The binder covers a largely helical surface on a DUF1279 domain-containing protein from Stentor coeruleus. Much of this surface is hydrophobic, made of valine, leucine, proline and aromatic side chains, with lysines and other polar residues among them. The binder is a 64-residue minibinder with two helices joined by a short loop.

Target sequence: MASLFENWKKHLEEIGIDKNQIIKGTFVFTGIASLYVTSLWGLCYVLSPTRYLVNTIKWNYLTKAYENGMMKAKEAKFLQKMPEQYRGRLTLSFGEMLALKVVLAPVGLPFKVWLTVKIMQVTNQR

Starting binder: SREERRRRRRRRIISILIKSMITTTVVQYAAVYNNIDAVAVEDFVGYYTFIKVLKVLYEDEEEE

In silico complex, binder last:
Amino acid sequence: MASLFENWKKHLEEIGIDKNQIIKGTFVFTGIASLYVTSLWGLCYVLSPTRYLVNTIKWNYLTKAYENGMMKAKEAKFLQKMPEQYRGRLTLSFGEMLALKVVLAPVGLPFKVWLTVKIMQVTNQR
Amino acid sequence: SREERRRRRRRRIISILIKSMITTTVVQYAAVYNNIDAVAVEDFVGYYTFIKVLKVLYEDEEEE
């Protein structure tokens, strides 16, 4: 396991990418991914779009993703600590967000990468 | 020619993104039906894809 980090570092050096750019890019990507997840969670809290789609389209893949997301949401300890009056809706919306994130991944992933690259290009201009 | 290198870079980035869409679709489908943590897999694939795109960008920047 410790050698995995050494191999990754070797790969970065062989590529020739500046270590500062890797660190900046990792930070920016993490920020973009966090905003994406938070935005999806807010959307699910307000509109419940995933539950609507499951009941309307009746797609096995979406239904299974919804079930998996709900299981993970019910296991999340930070949600169990929320005030009881909000806990139910927060847990449901979190599970919907996880399911929606998984289903939209083929589009969401390129979007996050593209946006991160654009931010890197803009902030690297002098 | 800088214009030819810019067109090649753009095509390479688009190719990487298209391949990532196909890979993500297959991997997420398999993860959902096998009860694998599809959320973690997406984040890992996304970061890997970003690093590949970053390599393409900095290869061309060194030539300018």

All effects on binding described here, like the structures behind them, are computational predictions, not laboratory measurements. Each round alters the current lead, meaning the best design so far, and its substitutions carry forward only if the result ranks higher.

## Round 1: Position 61

The substitution p.Glu61Leu leaves the ranking about the same, so the starting design remains the current lead. This position lies near the end of the binder's second helix, where neither glutamate nor leucine makes a lasting contact with the target. Trading charge for hydrophobicity seems to matter little here.

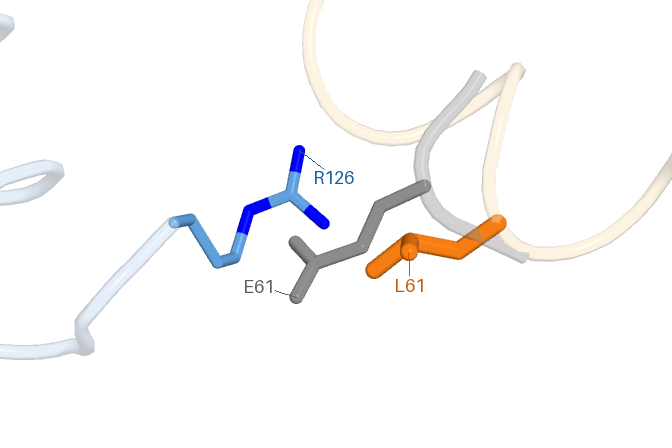
The p.Glu61Leu site with target Arg126, showing the old side chain in gray, the new one in orange and the target in blue. In every panel, a dashed line is a polar contact in that particular model; some don't hold up in repeat predictions, and the text doesn't count them.

## Round 2: Positions 29 and 51

Together, p.Tyr29Trp + p.Ile51Gly are predicted to be tolerated, but are not kept. In the first helix, tryptophan rests against target Tyr61 as tyrosine does, suggesting that either aromatic ring can serve. In the second, glycine removes a side chain that only grazes the target. Nearby, binder Tyr47 switches its hydrogen bond from target Thr26 to Thr30.

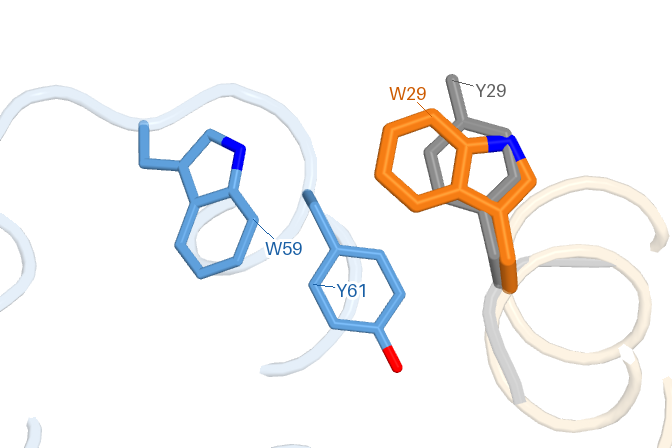
The p.Tyr29Trp substitution beside target Trp59 and Tyr61.

## Round 3: Position 43

With p.Asp43Ser, the design ranks level with the current lead, which stays in place. Aspartate, early in the second helix, forms salt bridges with target Lys101 and Lys112, and serine loses both. Binder Glu42 pairs with the same lysines, which may be why the loss costs so little.

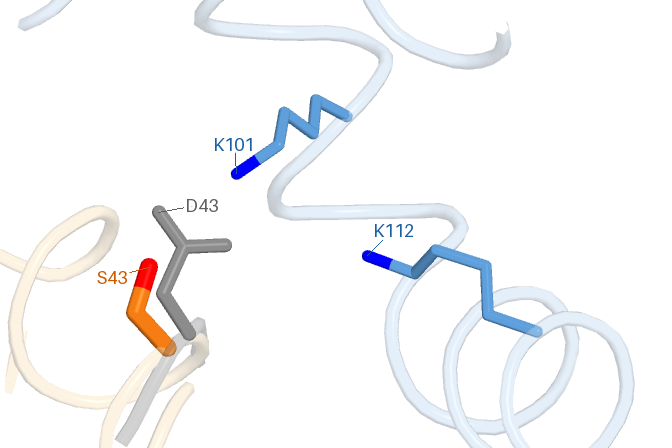
The p.Asp43Ser substitution with target Lys101 and Lys112.

## Round 4: Positions 33 and 53

The pair p.Tyr33Phe + p.Val53Ala ranks higher and becomes the current lead. At the end of the first helix, phenylalanine gives up tyrosine's hydrogen bond to the backbone of target Tyr61, but lies against both Asn60 and Tyr61. In the second helix, the smaller alanine largely withdraws from target Val113 and Val117.

Elsewhere, binder Leu17 gains contact with target Trp114, binder Leu57 reaches target Gln121, and binder Asn35 hydrogen-bonds to target Lys64. The interface may be settling into a better fit, though neither substitution can take the credit alone.

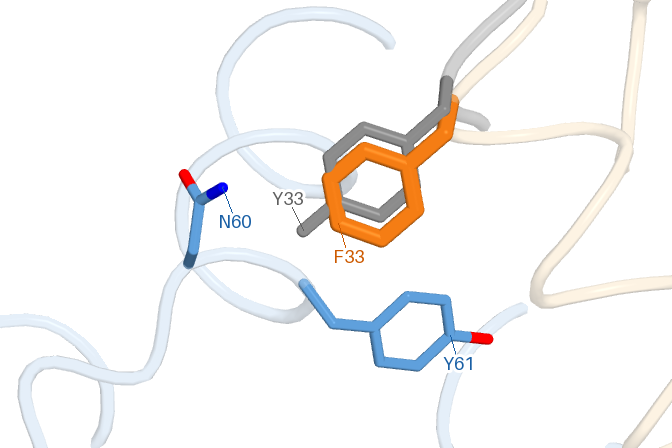
The p.Tyr33Phe substitution beside target Asn60 and Tyr61.

## Round 5: Position 51

Introducing p.Ile51Lys makes no appreciable difference to the ranking, and isoleucine stays. Neither side chain holds a steady contact with the target in this comparison, so the flexible lysine can probably keep its charge in water.

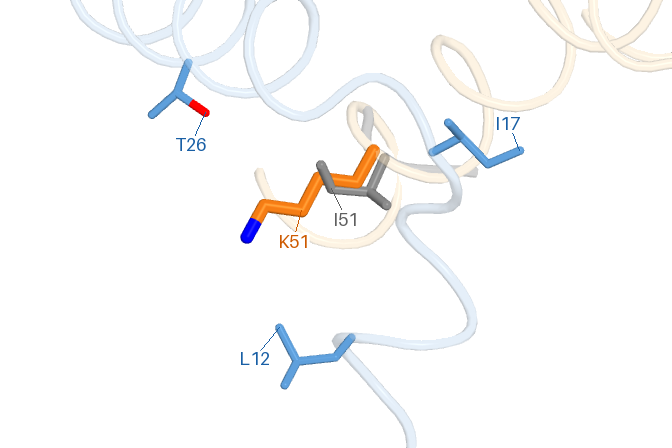
The p.Ile51Lys site with target Leu12, Ile17 and Thr26.

## Round 6: Positions 38 and 47

The combination p.Ala38Val + p.Tyr47Phe is predicted to be severely damaging. In the current lead's second helix, Ala38 sits against target Val102, while Tyr47 contacts target Thr26 and Phe29 and hydrogen-bonds to the threonine. The variant cannot be placed reliably on the target. Valine's extra bulk or the missing tyrosine hydroxyl could be responsible, and both changes are dropped.

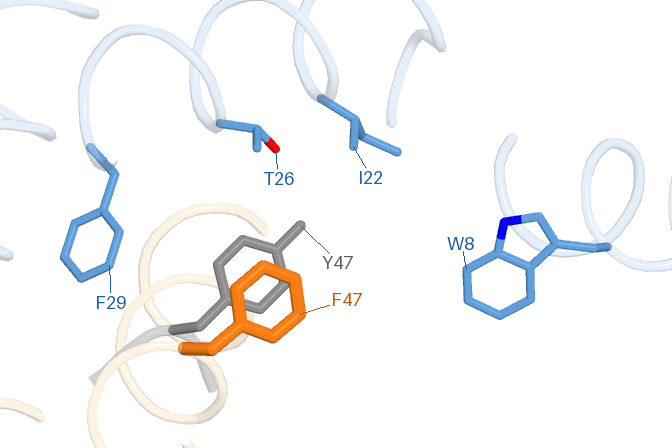
The p.Tyr47Phe site with target Trp8, Ile22, Thr26 and Phe29.

## Round 7: Positions 57 and 62

A design carrying p.Leu57His + p.Glu62Lys ranks lower and is set aside. Late in the second helix, histidine keeps leucine's contact with target Gln121, and position 62 only brushes target Gly16 with either charge. The losses appear elsewhere: binder Phe50 leaves target Val113, and binder Leu54 leaves target Ile22. Looser hydrophobic packing may explain the decline.

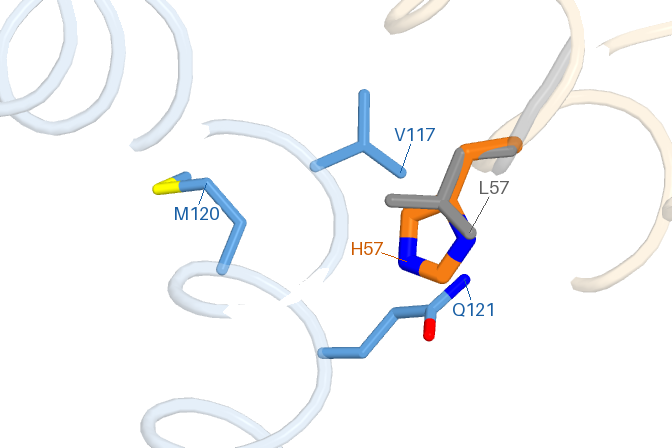
The p.Leu57His substitution with target Val117, Met120 and Gln121.

## Round 8: Positions 50 and 62

With p.Phe50Pro + p.Glu62Val, the design ranks far lower. Binder Phe50 normally nestles among target Gly25, Phe29, Val113 and Thr116, whereas Glu62 is peripheral. The variant has no dependable modelled position on the target. Proline is the likelier cause, since it removes a large ring and interrupts backbone hydrogen bonding in mid-helix, but it is not tested alone.

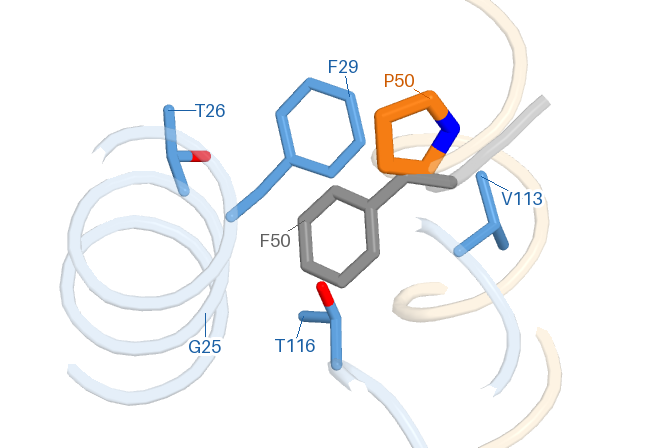
The p.Phe50Pro site among target Gly25, Thr26, Phe29, Val113 and Thr116.

## Round 9: Positions 38 and 55

The prediction for p.Ala38Val + p.Lys55Val is strongly damaging. Binder Val38 still touches target Val102. At position 55, lysine's long chain lies along target Ile15 and Ile17, while valine reaches only Ile17. The hydrogen bond from binder Asn35 to target Lys64 also disappears.

Both designs containing Val38 have fared very poorly, suggesting that a branched side chain fits badly at the start of the second helix. Each carries another substitution, however, so this remains an inference.

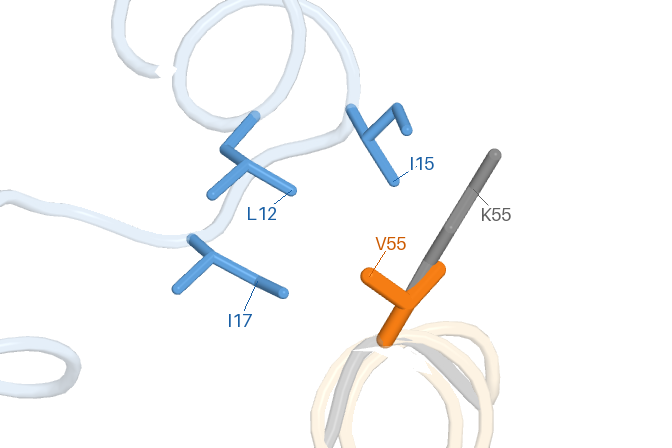
The p.Lys55Val substitution beside target Leu12, Ile15 and Ile17.

## Round 10: Position 57

On its own, p.Leu57Glu is predicted to be advantageous, and it joins the current lead. Glutamate preserves leucine's packing against target Gln121 and adds a hydrogen bond to it. It also forms a salt bridge and a backbone hydrogen bond with target Arg126, while binder Leu54 gains contact with target Met120.

An acidic side chain appears to suit this polar, positively charged edge. Neither leucine nor the histidine tried earlier can supply that charge pairing.

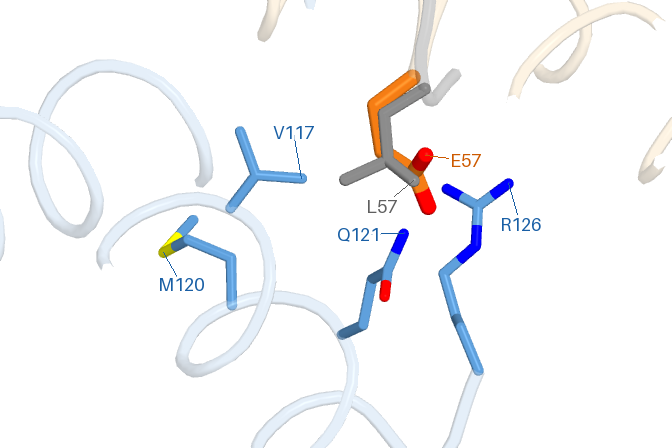
The p.Leu57Glu substitution with target Val117, Met120, Gln121 and Arg126.

## Round 11: Positions 35 and 46

Combining p.Asn35Tyr + p.Gly46Phe gives a design that ranks much lower. In the current lead, loop residue Asn35 hydrogen-bonds to target Lys64, and Gly46 in the second helix lies just within reach of target Phe29, Leu109 and Val113. No trustworthy arrangement emerges for the variant. A ring may not fit where glycine lets the helix approach closely, although replacing the loop's hydrogen-bonding residue could also contribute.

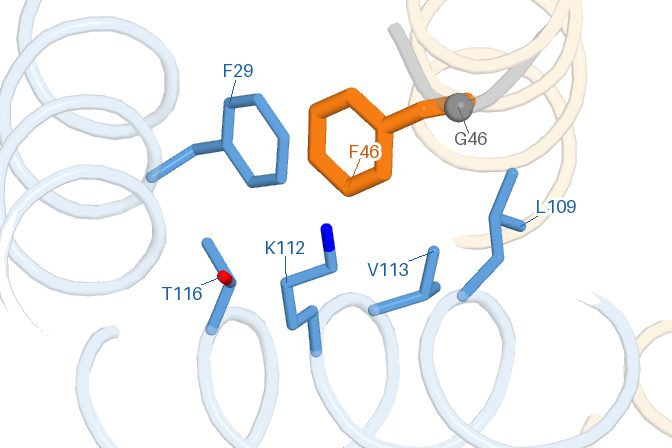
The p.Gly46Phe site with target Phe29, Leu109, Lys112, Val113 and Thr116.

## Round 12: Positions 42 and 58

The substitutions p.Glu42Ser + p.Tyr58His are predicted to be highly damaging. Serine loses glutamate's salt bridges to target Lys101 and Lys112. Farther along the second helix, Tyr58 lies against target Gln21 and Arg126 and hydrogen-bonds to Asn124; histidine trades all this for a hydrogen bond to the backbone of target Gly16. Either set of losses could account for the drop.

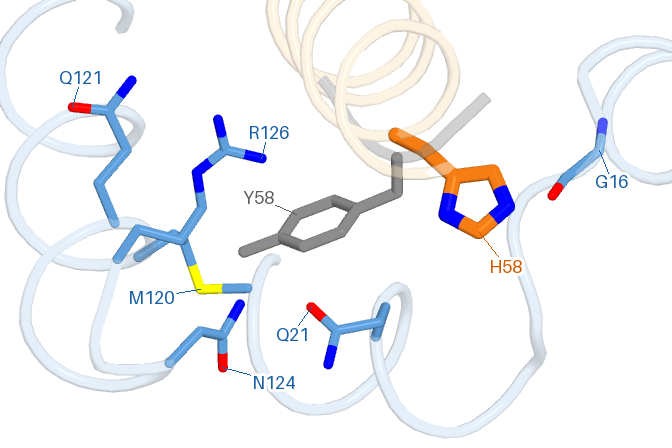
The p.Tyr58His substitution with target Gly16, Gln21, Asn124 and Arg126.

## Round 13: Position 47

The p.Tyr47Arg variant ranks lower than the current lead. Tyrosine packs against target Thr26 and Phe29 and hydrogen-bonds to Thr26, whereas arginine merely skims Phe29. A flexible, charged chain seems a poor replacement for a flat ring tipped with a hydroxyl.

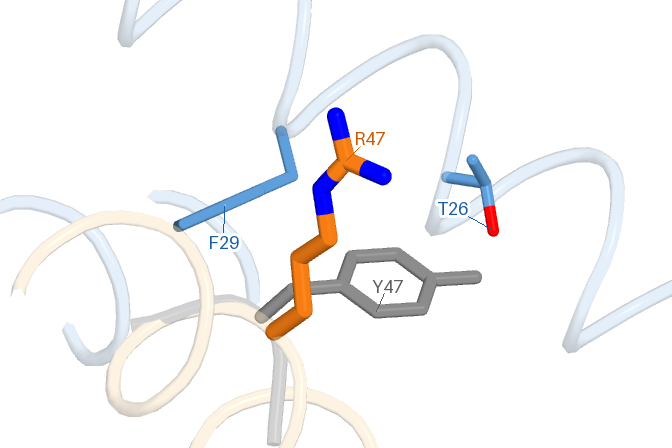
The p.Tyr47Arg substitution beside target Thr26 and Phe29.

## Round 14: Position 58

After p.Tyr58Glu, the design ranks far lower. Glutamate makes only glancing contact with target Asp18 and Gln21, losing tyrosine's packing and its hydrogen bond to target Asn124. Binder Leu54 also parts from target Met120.

This single substitution isolates the importance of Tyr58. The acid that helps at position 57 does not help next door, probably because this site needs the reach and broad surface of tyrosine.

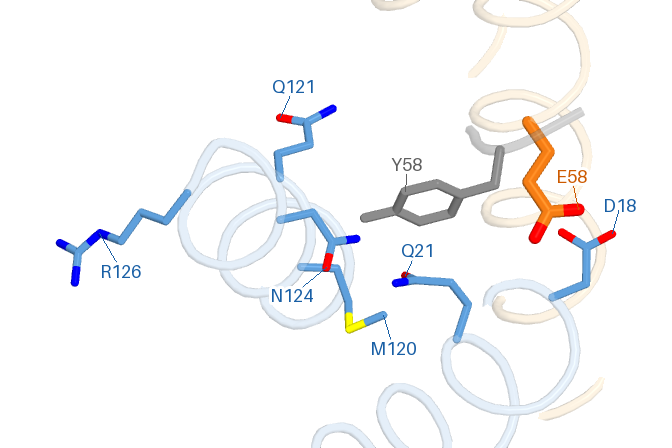
The p.Tyr58Glu substitution with target Asp18, Gln21, Met120, Asn124 and Arg126.

## Round 15: Positions 10 and 17

In the first helix, p.Arg10Ala + p.Leu17Gln is predicted to be very damaging. Position 10 has no persistent target contact before or after. Binder Leu17, however, covers target Pro110, Val113 and Trp114, and glutamine retains only Pro110, adding a hydrogen bond to its backbone. That bond probably cannot repay the lost hydrophobic packing, though a contribution from position 10 is not excluded.

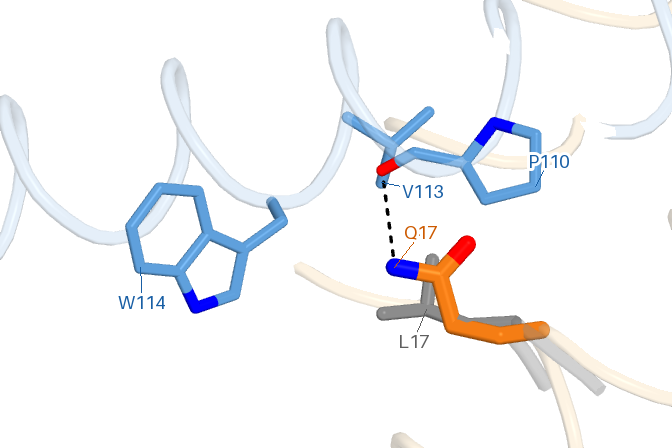
The p.Leu17Gln substitution with target Pro110, Val113 and Trp114.

## Round 16: Positions 51 and 61

With p.Ile51Phe + p.Glu61Ser, the design ranks higher, and both substitutions enter the current lead. Phenylalanine settles against target Ile22, which isoleucine scarcely reaches. Position 61 exchanges a faint contact with target Asp18 for one with Arg126. Binder Tyr58 gains target Met120, although binder Phe50 loses target Val113.

Added hydrophobic contact at position 51 is a plausible explanation. It fits the earlier tolerance of glycine and lysine, where there was little packing to lose, but serine's share cannot be separated.

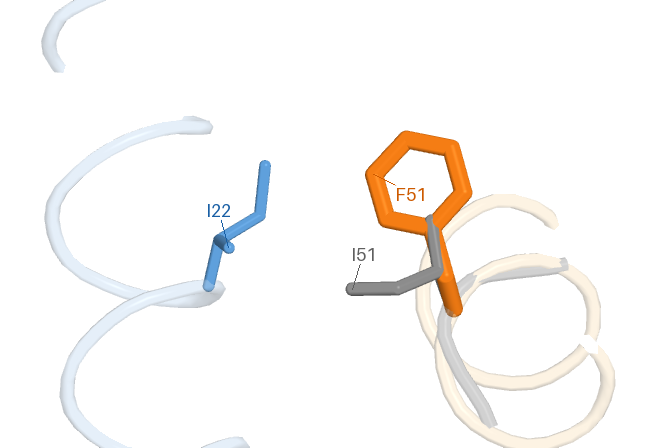
The p.Ile51Phe substitution beside target Ile22.

## Round 17: Positions 21 and 25

The pair p.Met21Ser + p.Thr25Gly is predicted to be tolerated, without displacing the current lead. In the first helix, methionine's packing against target Pro110 gives way to a serine hydrogen bond with the backbone of target Pro106. Position 25 stays at the fringe of Pro106, and binder Gln28 gains contact with target Val102. The gains and losses may roughly cancel.

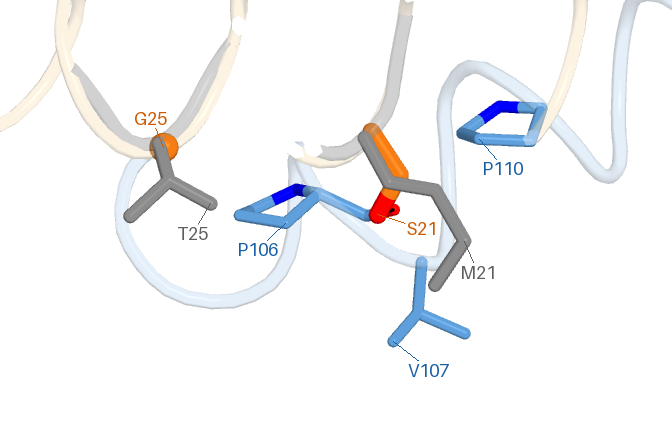
The p.Met21Ser + p.Thr25Gly substitutions with target Pro106, Val107 and Pro110.

## Round 18: Position 60

The design with p.Asp60Trp ranks lower, so aspartate stays. Neither residue engages the target steadily from this spot late in the second helix. Binder Leu54 loses its contact with target Met120, but the contacts at position 60 do not explain the result.

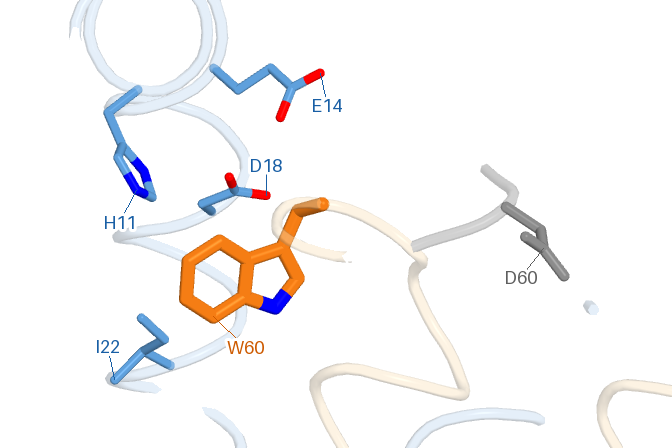
The p.Asp60Trp site, with the old binder overlaid on the new pose, and target His11, Glu14, Asp18 and Ile22.

## Round 19: Position 24

The substitution p.Thr24Tyr is predicted to be severely damaging. Threonine in the first helix fits against target Ala105 and Pro106, and with tyrosine the binder's placement becomes uncertain. The likely reason is that a large ring has no room where the two helices meet so closely.

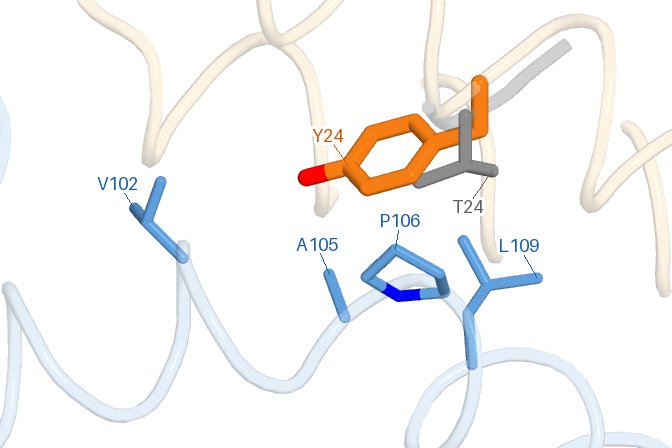
The p.Thr24Tyr site with target Val102, Ala105, Pro106 and Leu109.

## The resulting design

The best design overall comes from round 16 and ranks far higher than the start. It carries p.Tyr33Phe + p.Ile51Phe + p.Val53Ala + p.Leu57Glu + p.Glu61Ser.

Final binder: SREERRRRRRRRIISILIKSMITTTVVQYAAVFNNIDAVAVEDFVGYYTFFKALKVEYEDSEEE

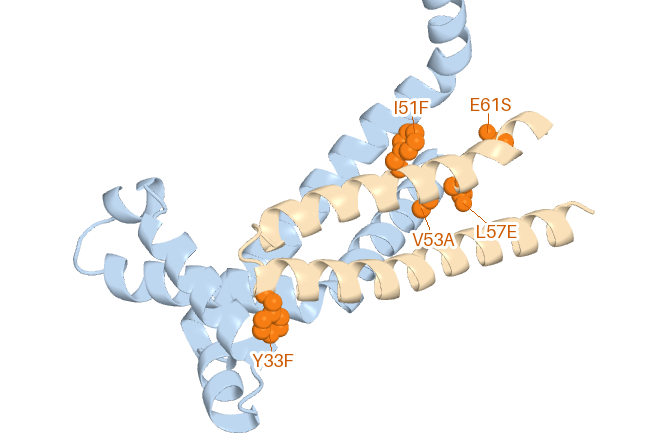
The whole final complex, with the target in pale blue, the binder in pale orange and side chains that differ from the start as orange spheres.

## What this target wants

The predictions favor a hydrophobic center supplied by both binder helices: Leu17 against target Pro110, Val113 and Trp114, Phe50 against the target patch around Phe29, and Phe51 against target Ile22. They favor tyrosine at binder positions 47 and 58, where a ring can pack while its hydroxyl forms hydrogen bonds.

Around that center, acidic residues meet the target's positive charges. Binder Glu57, paired with target Arg126, is the only improvement traced to a single substitution. Binder Glu42, facing target Lys101 and Lys112, also looks worth keeping, while Asp43 appears dispensable. Binder Phe33 and Ala53 are favored as a pair, and positions 21, 25, 29 and 61 accept the alternatives tried.

The predictions argue most directly against a bulky ring at binder position 24, arginine at 47, glutamate at 58 and tryptophan at 60. With less certainty, because the evidence comes from paired substitutions, they favor keeping positions 38 and 46 small, position 17 nonpolar, and proline out of the second helix.